# A Minibinder Against a Streptococcal DUF2442 Protein

The starting design was a four-helix minibinder of 65 residues, modelled against a DUF2442 domain-containing protein from Streptococcus. All structures and binding effects here were computed, and would need confirming by experiment.

The target: MKKAVKVEALPNYDIKVWYQDGKCFRYNVKQDIDNLKAFAHLRDEEQFKKVYLQYAGYAIAWGDGDEWEDVTMSTEVPYYEGEQILSAS

The starting binder: MKKREELKEIIKGFPDMTLKEFKEAARNFFKDILGIENEEEIKMLIFRLLRSPHAAQKIIDQLDN

Modelled complex:
Amino acid sequence: MKKAVKVEALPNYDIKVWYQDGKCFRYNVKQDIDNLKAFAHLRDEEQFKKVYLQYAGYAIAWGDGDEWEDVTMSTEVPYYEGEQILSAS
Amino acid sequence: MKKREELKEIIKGFPDMTLKEFKEAARNFFKDILGIENEEEIKMLIFRLLRSPHAAQKIIDQLDN
């Protein structure tokens, strides 16, 4: 499992995720929004901005902090499927 | 055994499920088919399956081994 320490919403449905190992990844959520029923509501940018970390940094979620009801993905997704970038902007 | 294939079918169905539907299907698999009783362990396993082909494959590889 890959422990994240920070997540940030970016324009165009990107997220930036910083990991405990010092690596940082950018991952585009648009294909999840377009292709998955559970993610469709995140097309609303106000919902997309509600990104946060769950489970001590092992999940990324969107919502008001309901750990079971908020839509979520494993932090392994940006780590293995995203683009590695520099941790400083 | 069919445990690997049952989990793969649940994962394959995710695009057309609500989050609630997927979580219930996965929970029923881990609890009723694999016999896992620890609810926190089940939650962590479900959550690893969510959109992570890498984590899903690791779990699948452990079934029936």

The binder's F14, on helix 1, rested in a hydrophobic patch formed by target L36, A38 and F39, and the following loop ran past target K37. Helix 2 met target W68 and V71, helix 3 lay across the target's strands, and helix 4 reached its Y80.

## Helix 2 and the hydrophobic patch

The first variant, K20L, replaced a helix 2 lysine that had no steady contact with the target. The predicted complex was far looser than with the current lead, the starting design. The leucine found no partner either. Contacts changed elsewhere, including loss of the backbone hydrogen bond from binder L50 to target S74, but nothing local explained the result.

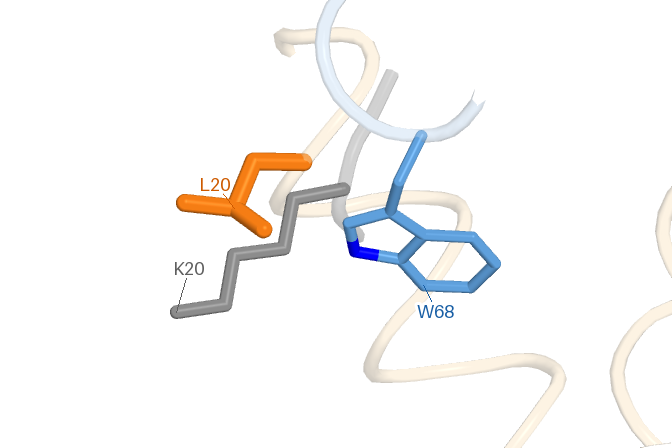
K20L near target W68, with the old side chain in gray, the new one in orange and the target in blue. Here and below, any dashes link polar atoms that lie close in one sampled model; the discussion ignores those that don't recur across predictions.

K20L+K43M also replaced a helix 3 lysine, likewise without a steady partner. Given both mutations, the binder was expected to bind far worse. It could not be placed reliably, and since K20L had fared badly alone, the methionine's share was unclear.

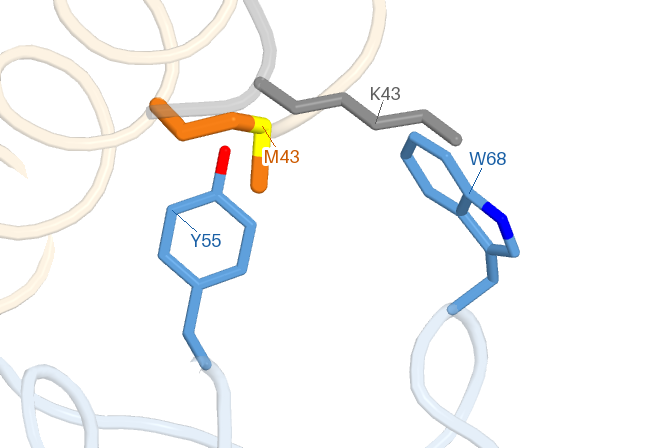
K43M with target Y55 and W68.

F14E put glutamate where the binder's ring had touched target L36, A38 and F39. The computed effect was a large reduction in binding. No dependable arrangement emerged, plausibly because a charge is costly to bury in a nonpolar patch.

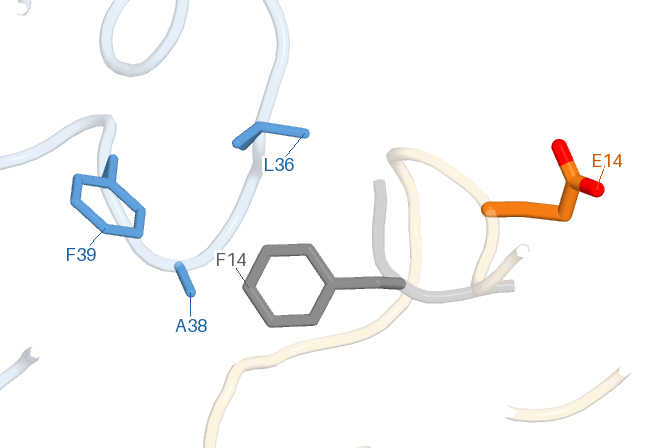
F14E overlaid on the earlier pose, with target L36, A38 and F39.

M17S+K23I changed a loop methionine that grazed target K37 and A38, and a helix 2 lysine that leaned on target W68 and hydrogen-bonded to its backbone. The modelled complex was much weaker, and its geometry uncertain. Isoleucine's side chain could not supply that hydrogen bond, though either mutation might have been responsible.

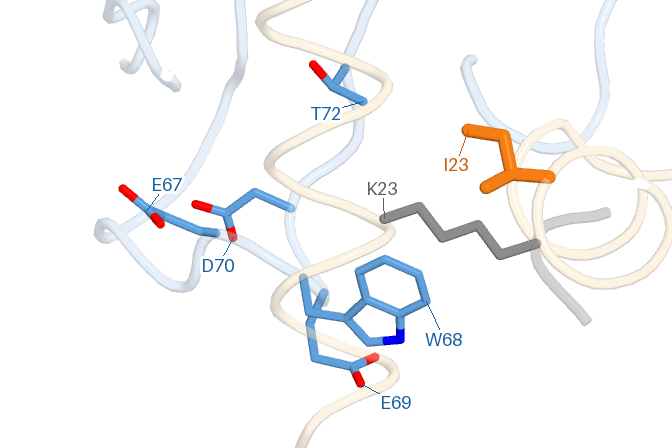
K23I overlaid on the earlier pose, with target E67, W68, E69, D70 and T72.

## Helix 3, helix 1 and the first loop

K43I+L50Q altered the free lysine of helix 3 and the leucine that lay against target T72 and bonded through its backbone to S74. With this pair, the binder was predicted to bind far worse. I43 reached target W68 and Q50 hydrogen-bonded to T72, but the binder lost contacts with target F39 and M1. The gains apparently did not cover the losses.

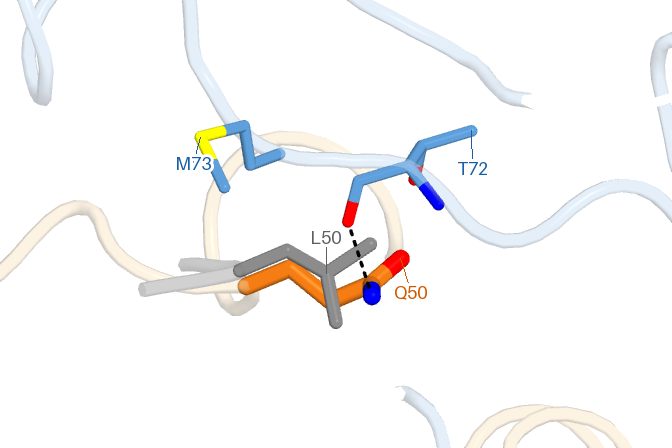
L50Q beside target T72 and M73.

M17D placed an acid in the loop that brushed target K37 and A38. The estimated effect was a steep drop in binding, with no clear docking position. The nearby target lysine might have welcomed a negative charge, but perhaps the loop depended on methionine's long, nonpolar chain.

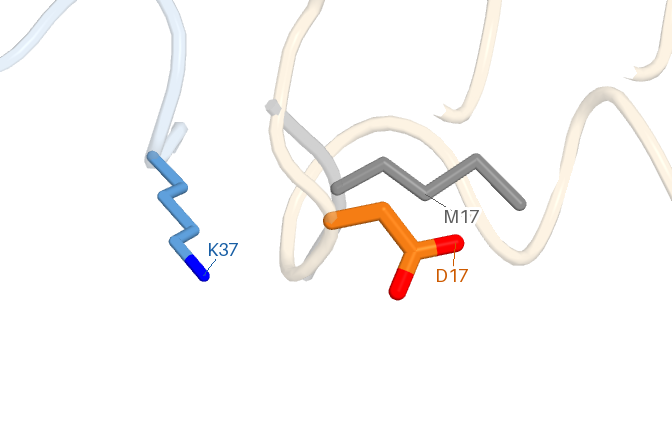
M17D overlaid on the earlier pose, beside target K37.

K23G+M44R removed the side chain holding target W68 and put a charge where helix 3 met target M1 and Y55. The computed complex was far looser than the current lead's, and its arrangement unresolved. Glycine can destabilize a helix, and arginine may have suited this surface poorly; the pair did not separate those causes.

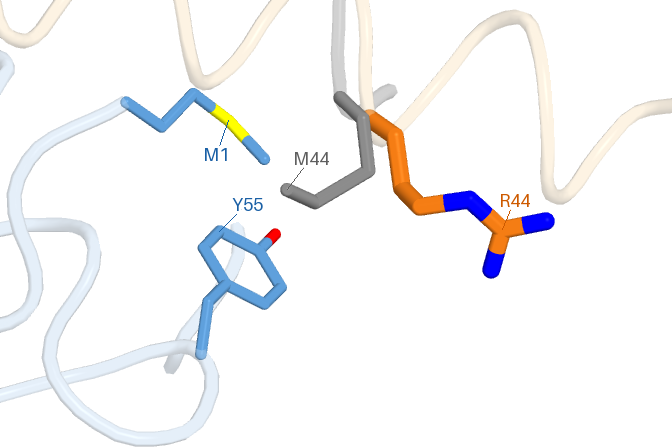
M44R overlaid on the earlier pose, with target M1 and Y55.

F14K+M44E put charges at the positions facing the target's hydrophobic patch and its M1 and Y55. So altered, the binder was expected to bind much more weakly, and it had no trustworthy placement. Together with F14E, this suggested that the patch disliked either charge, although M44E may have contributed.

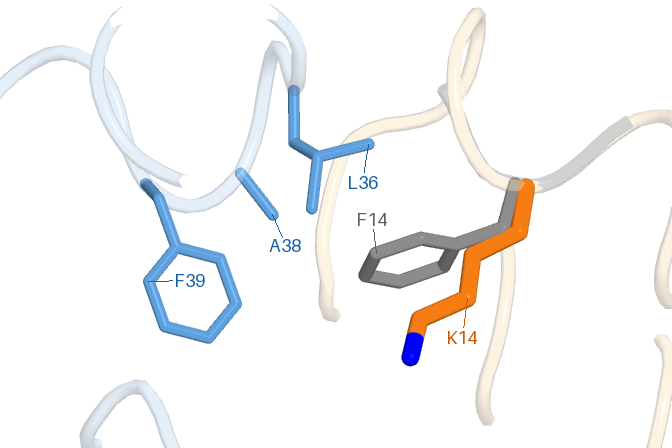
F14K overlaid on the earlier pose, with target L36, A38 and F39.

K43Y+R51V changed the unpartnered helix 3 lysine and an arginine that formed a salt bridge with target D32 while touching L36, F39 and M73. The predicted effect was a large loss of binding. The structure was too uncertain to interpret, but valine lacked arginine's reach and charge, which may have been part of the cause.

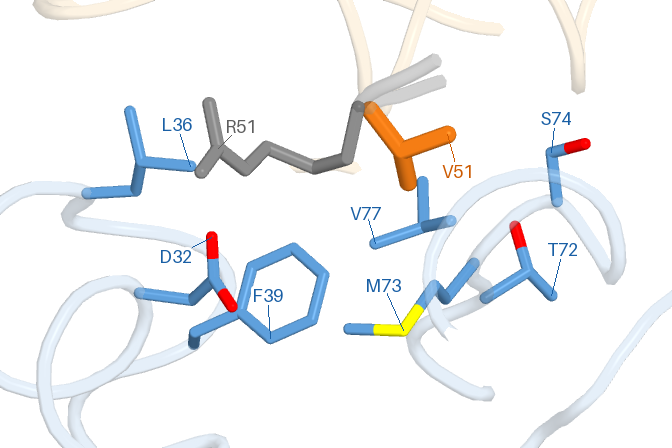
R51V among target residues including D32, L36, F39 and M73.

M17H returned to the loop position skimming target K37 and A38. The modelled complex was far looser, with no settled orientation. Serine, aspartate and histidine had now all appeared here in poor variants, hinting that the flexible, hydrophobic methionine mattered more than its light contact implied.

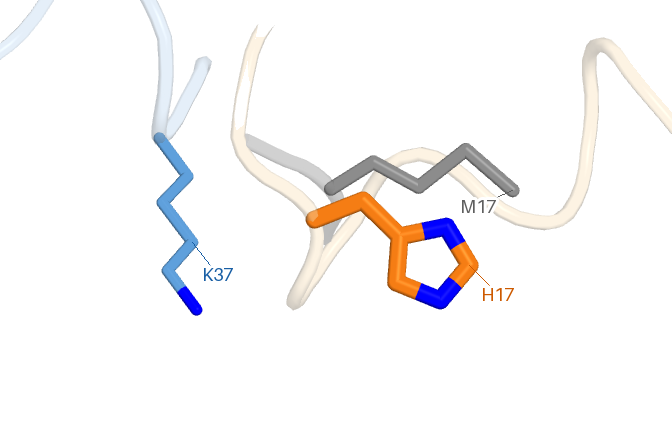
M17H overlaid on the earlier pose, beside target K37.

## Around the target's tyrosines

H54I replaced the helix 4 histidine resting against target Y80. Given isoleucine, the binder was predicted to bind worse. I54 made no lasting contact, and the binder shifted, bringing its I46 and F47 onto target W68 while giving up contacts with target F39, M1 and Y55. A polar ring perhaps suited this edge better than a branched hydrocarbon.

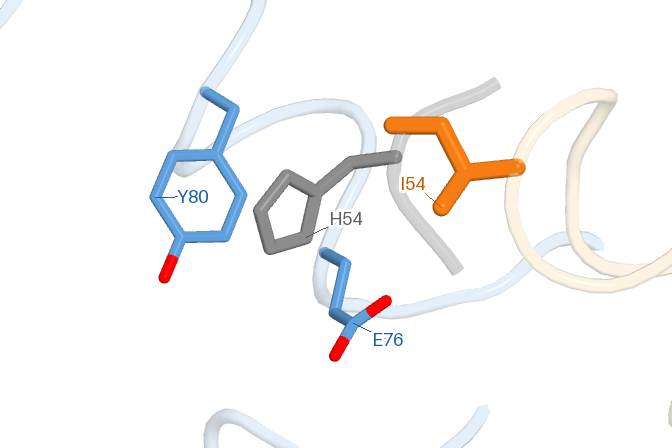
H54I with target E76 and Y80.

F47V shrank the helix 3 side chain covering target Y55 and A59. The computed effect was a large reduction in binding. Yet valine kept those partners and added target S74, while binder R51 gained polar links to target Y27 and E81. The contacts did not explain the result, though the smaller residue may have buried less surface.

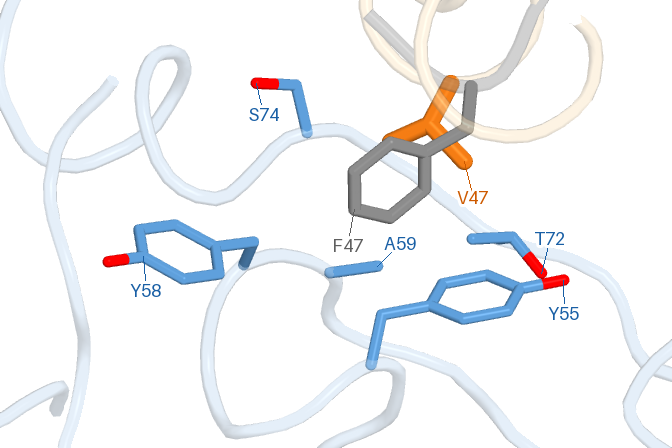
F47V with target Y55, Y58, A59, T72 and S74.

## The margins of the interface

E6I+R48S changed a helix 1 glutamate with no steady target partner and a helix 3 arginine that touched target M1. The predicted complex was tighter, and this variant became the current lead. Neither new residue held the target, but the binder shifted. Its M17 gained a backbone hydrogen bond to target A38, its K23 a salt bridge to E69, and its I46 a contact with W68. In exchange, binder M44, F47 and L50 let go of target M1, Y55 and S74, respectively. The repositioning may have brought the gain, but neither mutation could be credited alone.

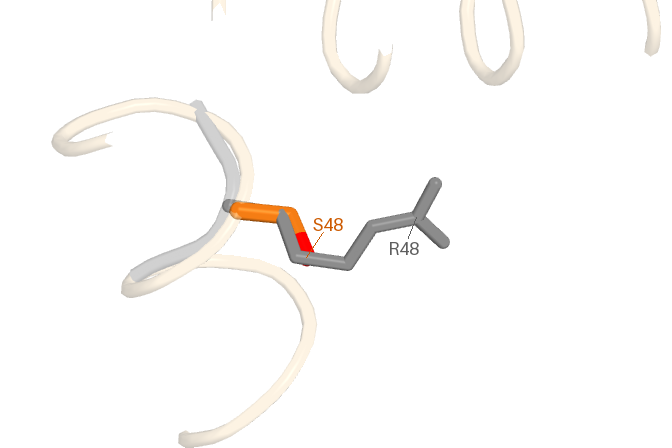
R48S, with the earlier binder laid onto the variant's pose and no target residue close enough to draw.

On that background, L50T replaced a leucine that now only brushed target T72. With threonine, the binder was expected to bind far worse. The light contact remained and binder R51 gained a backbone bond to target S74, but the links from binder K23, F47 and R51 to target E69, E67 and Q54, respectively, disappeared. Threonine is less comfortable in helices than leucine and may have disturbed helix 3.

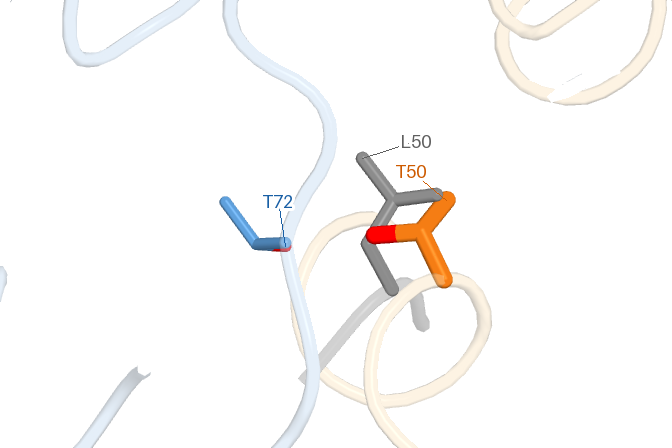
L50T beside target T72.

K20L was then tried on the current lead, where the lysine still had no steady partner. Its modelled effect was a large fall in binding. Leucine stayed off the target, and binder R51 gained a hydrogen bond to the backbone of target E67. That offered no explanation; the lysine may have served the binder's own fold or surface charge.

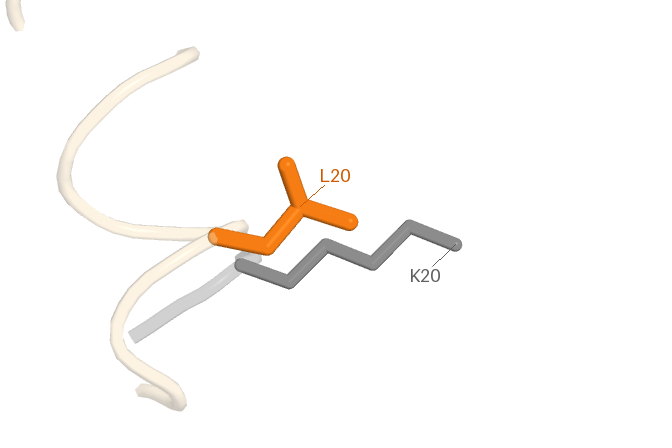
K20L, with no target residue close enough to draw.

K8R+L50T combined a conservative change at a noncontacting helix 1 position with replacement of the leucine near target T72. The computed complex was far looser than the current lead's. R8 found no partner and T50 only grazed the target. As with L50T alone, binder R51 engaged target S74 while binder K23 and F47 lost target E69 and E67, so threonine was probably enough to cause the decline.

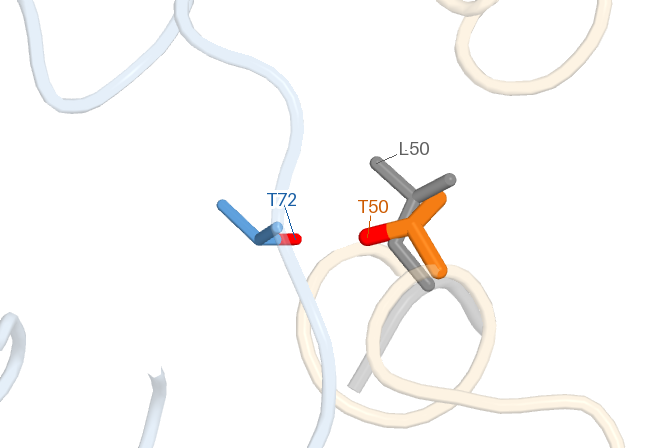
L50T in the paired variant, beside target T72.

S52N changed the loop after helix 3, where serine had hydrogen-bonded to target E76 at the start but had no steady contact in the current lead. Given asparagine, the binder was predicted to bind better, and the mutation was carried forward with E6I+R48S. N52 itself stayed unpartnered, but binder R51 formed a salt bridge with target E67, P53 settled against target S74, and H54 hydrogen-bonded to target E76. Asparagine may have favored a loop shape that presented these neighbors well.

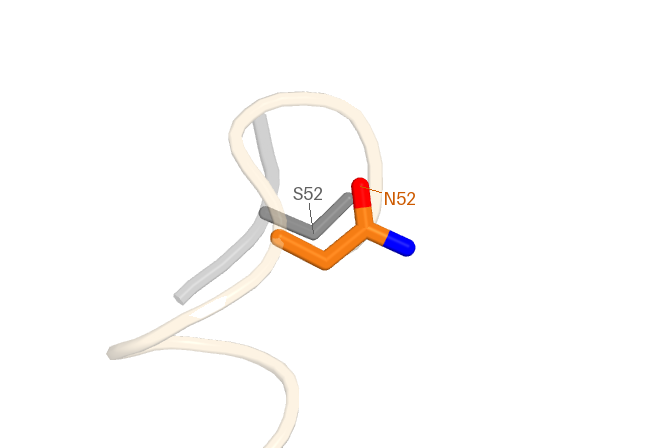
S52N, with no target residue close enough to draw.

K43M replaced the helix 3 lysine, which by now lay against target W68. Judged against the current lead, the predicted effect was a large reduction in binding, and no reliable arrangement was found. Methionine kept much of the length but removed the charge. Every variant that neutralized this position had fared badly, suggesting that the charge mattered, though only this one isolated the change.

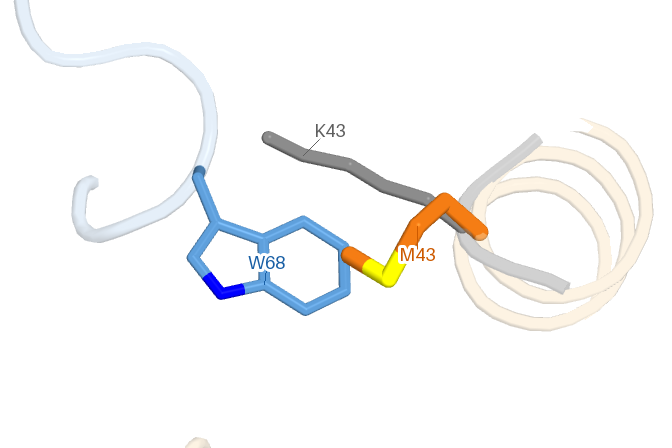
K43M overlaid on the earlier pose, beside target W68.

## The interface as a whole

The best design carried E6I+R48S+S52N. It had a confidently modelled interface and was predicted to bind far better than the start.

Its sequence: MKKREILKEIIKGFPDMTLKEFKEAARNFFKDILGIENEEEIKMLIFSLLRNPHAAQKIIDQLDN

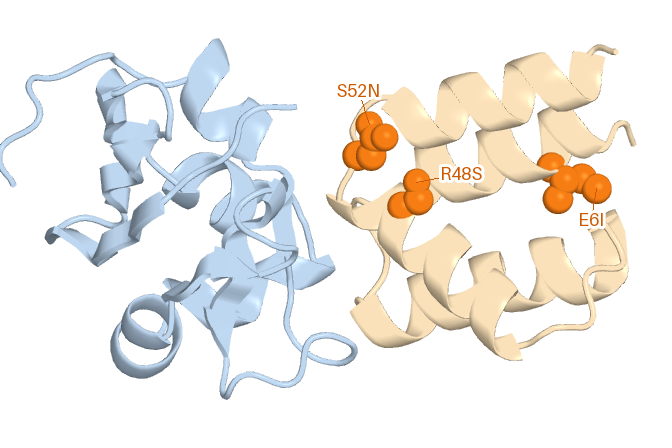
The whole complex, with the target in pale blue, the binder in pale orange and the E6I, R48S and S52N side chains as orange spheres.

The predictions favored a hydrophobic ring at binder position 14 against target L36 and A38, followed by a loop whose P15 and M17 made backbone hydrogen bonds to target K37 and A38. They favored surrounding target W68 with the binder's long lysines K23 and K43 and its nonpolar I46 and F47. Positive side chains at binder positions 23 and 51 answered target E69 and E67, and a polar H54 met target E76.

They disfavored a charge at binder position 14, polar replacements for M17 or L50, valine for F47, isoleucine for H54, and hydrophobic replacements for K20 or K43. What they favored was keeping those residues and adjusting the margins, where I6 and S48 together, and then N52, appeared to help other residues meet the target.